# Minibinder mutations against a Bacillales kinase

The target is a kinase from Bacillales, possibly just one domain of it.

Target sequence: MIIQGKYKTGVYVGEKIEEKGDRTLLKVLAVLKHPMQGDLHQGFDTNVPLFHERNALAQYEKTWVPTVTVQEYHEEVPAYKESLRSALDEEMKKMKTRDDAFGDEALKILEKLETRYKFD

Starting binder: SRRRERLRRARRAYAGFMYSELAGDDEGADENLAKVLKEAGVSSEEIRAFKRMFLRLWRNADDVEEVLAPKSQRKMGKALVELVESQ

Structure prediction before any mutation:
């Protein structure tokens, strides 16, 4: 069964592997929304001890997601690399639109991640 | 003062839980929310319902910013106050 689920700040399409308690084990097939970067505690403050870097989950990686966030996915499953490209682009666009210090720092990290994902 | 302190602790515990679910930043926050709400007299069933209310809000949100927006946080805050004060 193909589902979507939320893991941390990211959203993924995947295969439902198992349900245990209030969690569902999702095997990643595609990225719908790229994780946010940075510390979320203090109103998106950049003046923090650690400005977090968060990779998207890799293809076929299994992770437990809250079952409440799980929905059946009825659309065509996009190719992983294309979905990652699109999700990253959307997150970069969002950070540019913020036009603030948080967006600037997040964008720097997203550009670093772009290199690490090796799209070319 | 006692009422204010109880609500302050509950709000702090909820914030930890929320950030843990959204970003994984606060280890043990799930257990701490449960502990604080039990100390306020909230049943285990009510605690689970409150957590599910947050997770449904996150499920339905387009992004984390919508979850953290004042409207969403006022909804969760009102529910938390009602939960704690009904005891």
């Amino acid at each position: 069964m193909i589902i979507q689920g939320k893991y941390k700040t990211g959203v993924y399409v995947g295969e439902k592997i198992e349900e245990k308690g209030d969690r569902t084990l999702l095997k990643v097939l595609a990225v719908l929304k790229h994780p946010m970067q940075g510390d979320l505690h203090q109103g998106f403050d950049t003046n923090v001890p650690l400005f977090h870097e968060r990779n998207a989950l890799a293809q076929y990686e299994k992770t437990w997601v809250p079952t409440v966030t799980v929905q059946e996915y009825h659309e065509e499953v996009p190719a992983y690399k294309e979905s990652l490209r699109s999700a990253l682009d959307e997150e970069m666009k969002k950070m540019k639109t913020r036009d603030d210090a948080f967006g600037d720092e997040a964008l720097k990290i997203l550009e670093k991640l772009e290199t690490r994902y090796k799209f070319d | 003062s006692r009422r204010r302190e109880r609500l302050r602790r509950a709000r702090r515990a909820y914030a930890g839980f929320m950030y843990s679910e959204l970003a994984g930043d606060d280890e043990g926050a799930d257990e701490n929310l449960a502990k604080v709400l039990k100390e306020a007299g909230v049943s285990s069933e009510e605690i689970r319902a409150f957590k599910r209310m947050f997770l449904r809000l996150w499920r339905n949100a387009d992004d984390v910013e919508e979850v953290l927006a004042p409207k969403s946080q006022r909804k969760m805050g009102k529910a938390l106050v009602e939960l704690v004060e009904s005891q």

All structures and binding effects described here are predicted by computation rather than measured in a laboratory.

## R59->T

R59->T, in helix 3 of the starting binder, is predicted to be damaging. Arginine lies against target T69 and Q71 and hydrogen-bonds with K6 and the V68 backbone. With threonine, the model finds no reliable placement for the binder, perhaps because the short side chain cannot span this surface.

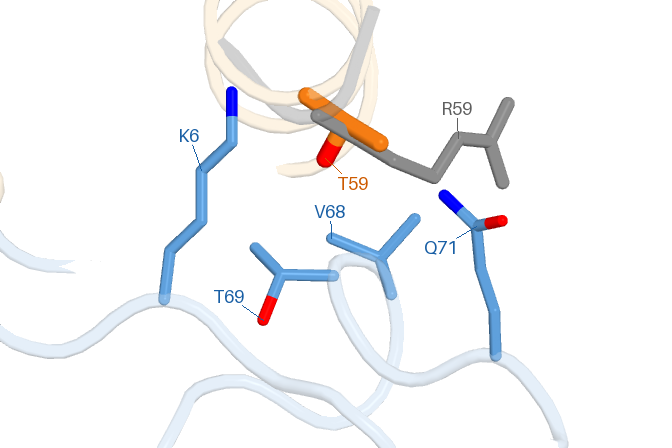
R59->T near target K6, V68, T69 and Q71, with the old side chain gray, the new one orange and target residues blue. Dashes in these pictures mark polar contacts in a single prediction; the text goes by what most predictions agree on, which may be fewer bonds.

## L55->S

The helix 3 variant L55->S is predicted to bind more weakly. Leucine covers target P66 and V68, whereas the small, polar serine reaches only V68, probably leaving nonpolar surface uncovered. Binder R52 also loses V68, and binder D25 its salt bridge to target R54.

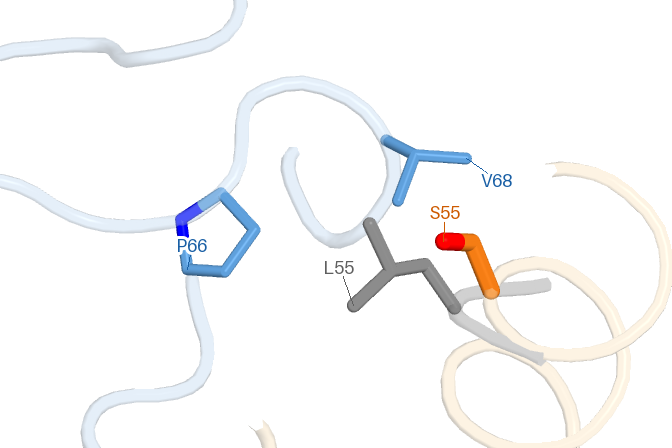
L55->S with target P66 and V68.

## L55->F

At the same position, L55->F is predicted to bind more tightly and becomes the parent. Phenylalanine keeps both target P66 and V68, and its broad ring may cover them more fully. Nearby, binder W58 gains contact with target K8, while binder D62 loses a backbone hydrogen bond to K33.

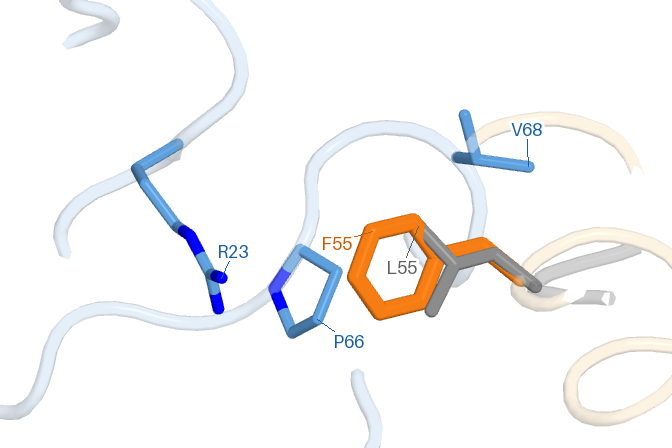
L55->F with target R23, P66 and V68.

## A23->W

A23->W, in helix 1, is predicted to be tolerated, with no clear gain, so the parent stays. Alanine only grazes the target, while tryptophan lies along the target loop from M36 to L40 and against R54. Losses elsewhere, including binder R52's contact with V68, may offset the added surface.

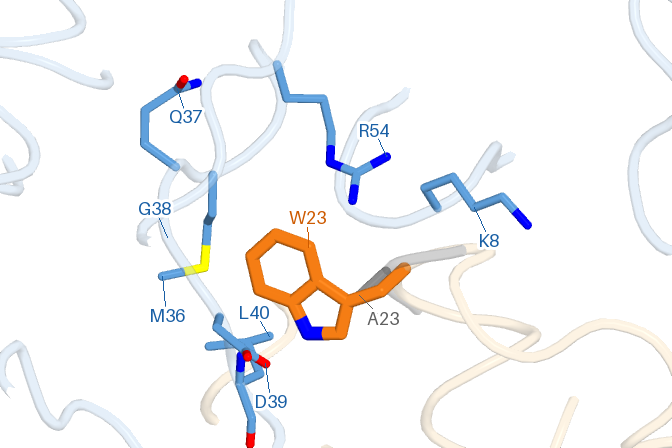
A23->W with target K8, M36 through L40, and R54.

## R56->Y

Predicted binding is about the same with R56->Y in helix 3, and the mutation is not kept. Tyrosine rests on target V68, which arginine only brushes in this parent. Binder R52 and F55 already contact that valine, so further coverage may add little.

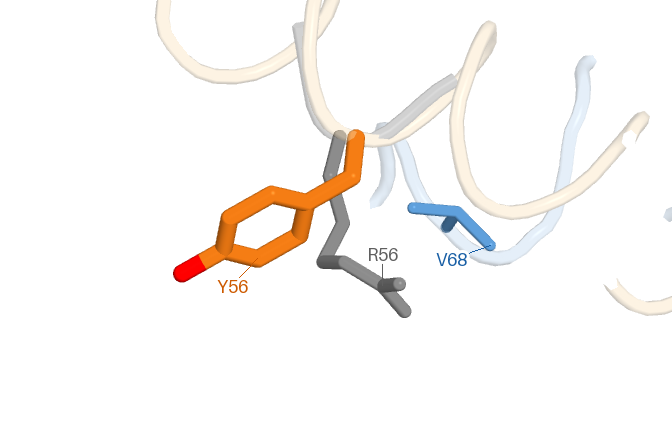
R56->Y with target V68.

## S44->D

S44->D, also in helix 3, is predicted to be tolerated but is not carried forward. Neither residue makes a lasting contact with the target, so the added negative charge has no evident partner.

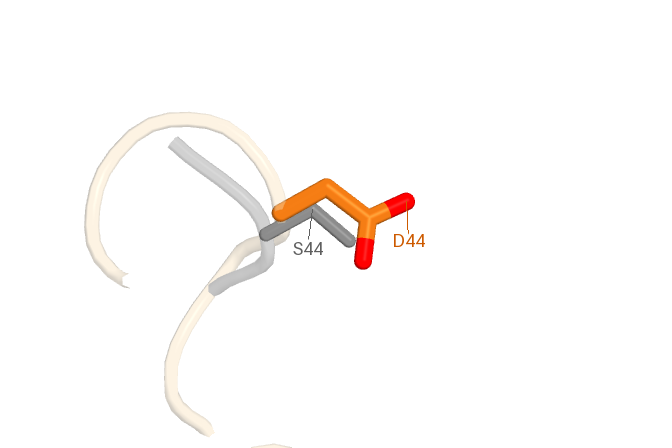
S44->D, with no target residue close enough to draw.

## R74->E

The charge reversal R74->E in helix 5 leaves predicted binding essentially unchanged, and the parent stays. Neither side chain steadily engages the target, which probably explains the indifference to charge.

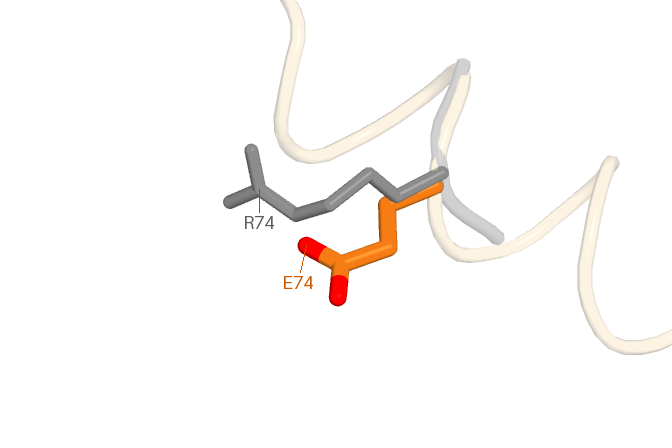
R74->E, with no target residue within drawing range.

## E65->Y

With E65->Y in helix 4, the binder is predicted to bind much more tightly, making this the new parent. Glutamate touches target F44 and forms salt bridges with K94 and R98. Tyrosine gives up those bridges but nestles against M36, F44, E91, K94 and M95, hydrogen-bonding to E91. A ring with a polar tip appears to suit this mix of methionines, aromatic surface and charged residues. Binder W58 also gains target T9, V11 and a hydrogen bond to the K8 backbone.

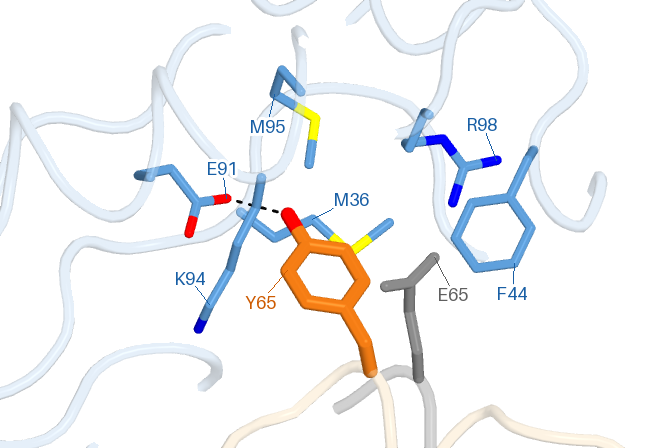
E65->Y with target M36, F44, E91, K94, M95 and R98.

## N32->E

N32->E, in helix 2, is predicted to be damaging and is dropped. Neither residue has a steady target partner, so the contacts do not explain the result.

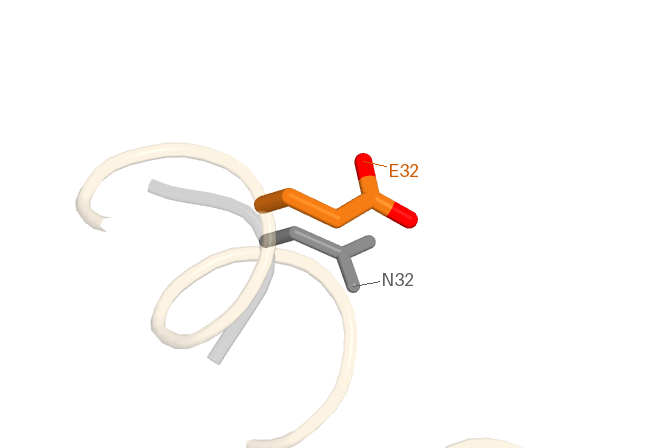
N32->E, with no target residue near enough to show.

## Y65->K

Back in helix 4, Y65->K is predicted to bind much more weakly. Of tyrosine's target contacts, lysine keeps only F44, and it puts a positive charge near R98. Lost packing, the missing E91 hydrogen bond and charge repulsion probably all contribute. The parent retains Y65.

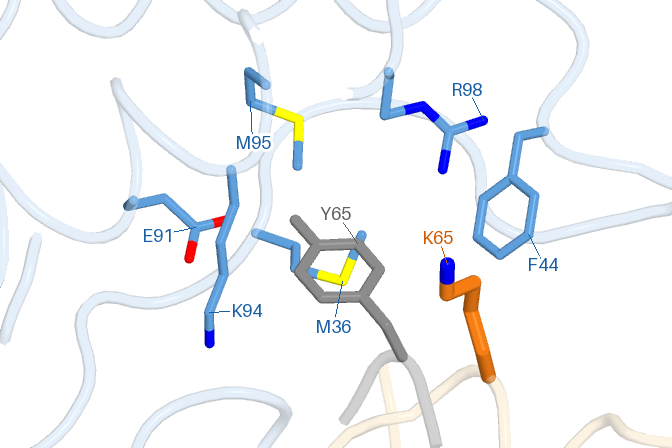
Y65->K with target M36, F44, E91, K94, M95 and R98.

## E21->Y

The helix 1 mutation E21->Y is predicted to be severely damaging. It trades a salt bridge with target R23 for packing on P66, and binder W58 loses its hydrogen bond to the K8 backbone. The charge pair seems to be worth more than a ring here, and E21 stays.

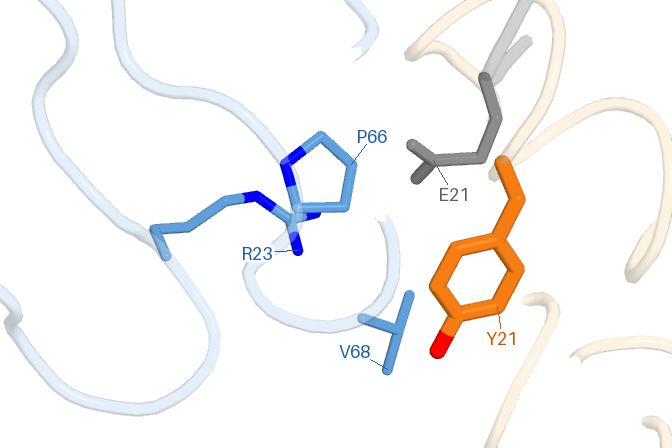
E21->Y with target R23, P66 and V68.

## V64->L

Although chemically conservative, V64->L in helix 4 is predicted to bind far more weakly and is discarded. Both residues contact target T9 and M36, but with leucine, binder F55, W58 and R59 lose target T69, V11 and Q71, respectively. The longer side chain may act as a wedge that eases helix 3 away.

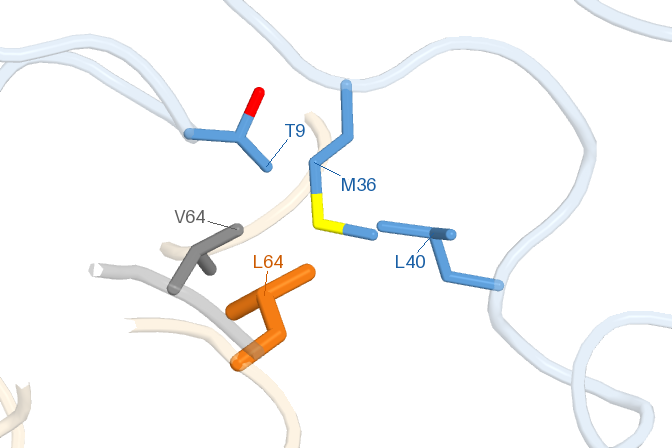
V64->L with target T9, M36 and L40.

## F17->W

F17->W, in helix 1, is predicted to be advantageous and joins L55->F and E65->Y in the parent. Neither ring holds a target contact, so the interface offers no explanation. An effect on the binder's own packing is possible.

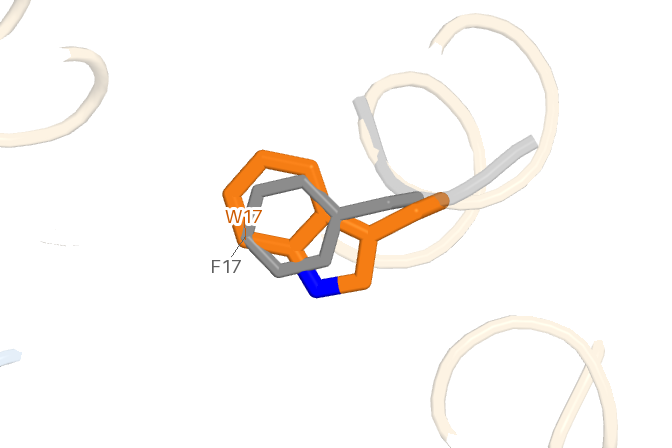
F17->W, with no target residue close enough to appear.

## F55->I

Much weaker binding is predicted for F55->I in helix 3, so F55 stays. Phenylalanine spans target P66, V68 and T69 in this parent, while isoleucine keeps only V68. The salt bridge from binder E21 to target R23 also disappears. Like serine, isoleucine misses P66, which leucine and phenylalanine both reach, suggesting that shape matters as well as hydrophobicity.

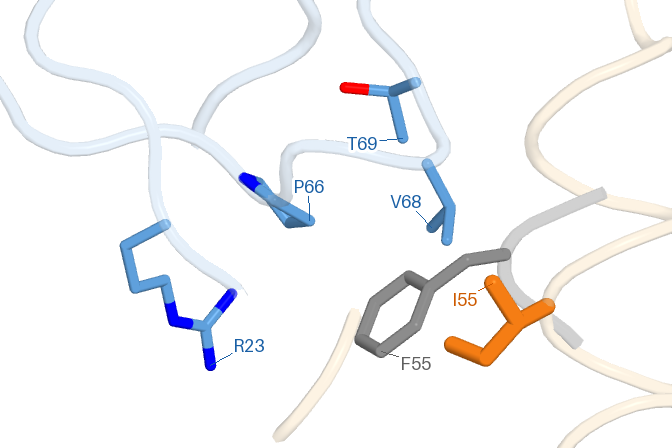
F55->I with target R23, P66, V68 and T69.

## R59->N

R59->N, in helix 3, is predicted to be highly damaging and is not kept. Asparagine preserves the backbone hydrogen bond to target K6 and the contact with T69, but loses V68 and Q71. Together with the threonine variant, this suggests a need for arginine's reach.

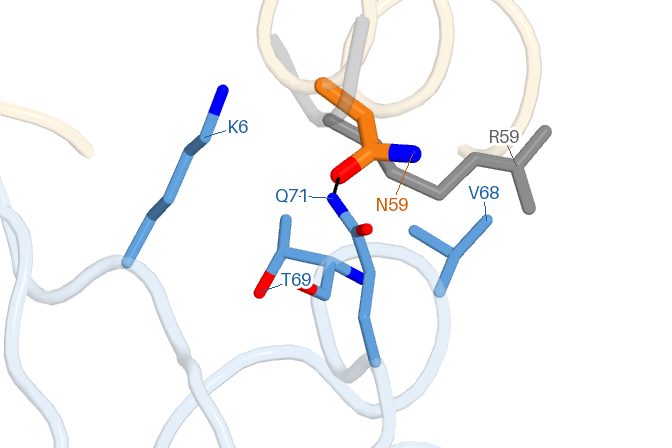
R59->N with target K6, V68, T69 and Q71.

## L68->H

The helix 4 variant L68->H is predicted to bind much more weakly, and the parent keeps leucine. That leucine sits against target M36 and F44, whereas the histidine variant has no dependable modelled position on the target. A polar ring probably fits this greasy patch poorly.

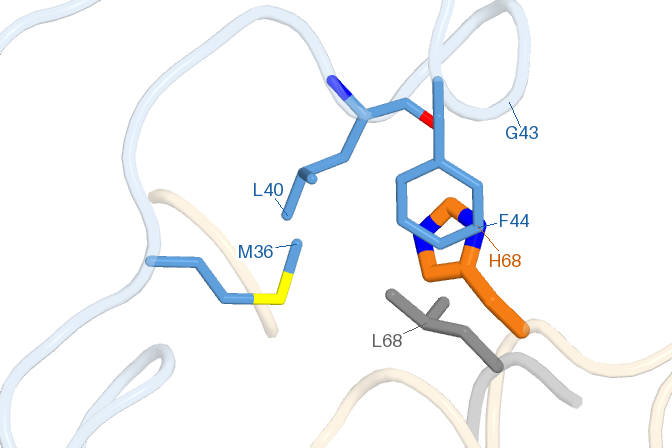
L68->H with target M36, L40, G43 and F44.

## W58->V

For W58->V in helix 3, the prediction is much weaker binding, so W58 stays. Tryptophan packs against target K6, T9, V11 and T69 and hydrogen-bonds to the K8 backbone. Valine keeps only the K6 contacts, the binder shifts, and binder Y65 loses its hydrogen bond to target E91. The large indole probably helps fix the binder's orientation.

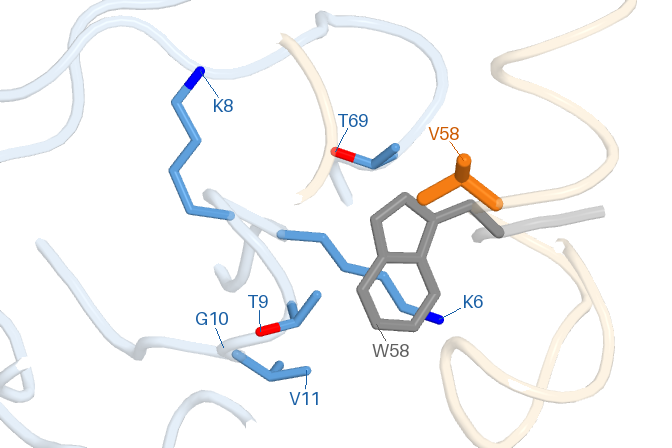
W58->V with target K6, K8, T9, G10, V11 and T69.

## The resulting design

The best design carries F17->W, L55->F and E65->Y. It is predicted to bind much more tightly than the starting binder, with a confidently modelled interface.

Final sequence: SRRRERLRRARRAYAGWMYSELAGDDEGADENLAKVLKEAGVSSEEIRAFKRMFFRLWRNADDVYEVLAPKSQRKMGKALVELVESQ

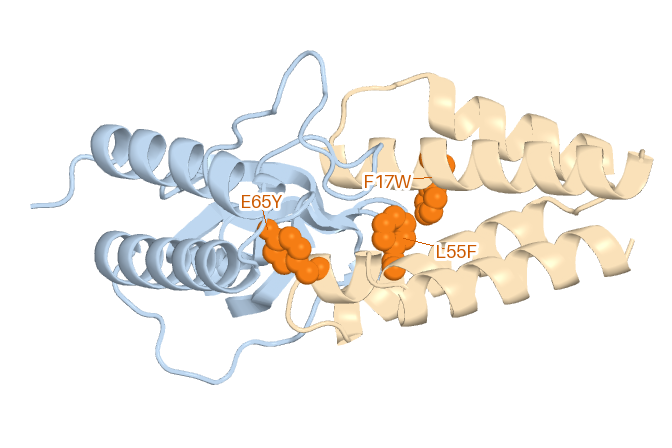
The final complex, with the target pale blue, the binder pale orange and side chains that differ from the start as orange spheres.

## What this target wants

The predictions favor large, well-fitted side chains on binder helix 3: phenylalanine at 55 over target P66, V68 and T69, tryptophan at 58 against K6, T9 and V11, and a long arginine at 59 reaching Q71. On helix 4, they favor a compact valine at 64, tyrosine at 65 for packing and a hydrogen bond to target E91, and a nonpolar leucine at 68 against M36 and F44.

Binder helix 1 contributes an acidic residue at 21, paired with target R23, and Y19, which contacts L40 and H41 but is not varied here. Tryptophan at 17 is favored and glutamate at 32 disfavored, for reasons the contacts do not reveal.

The predictions argue against shortening binder residues 58 or 59, losing position 55's contact with target P66, enlarging 64, putting a positive charge at 65 or a polar ring at 68, and removing the charge at 21. Added contact alone, as at binder positions 23 and 56, brings no clear predicted benefit.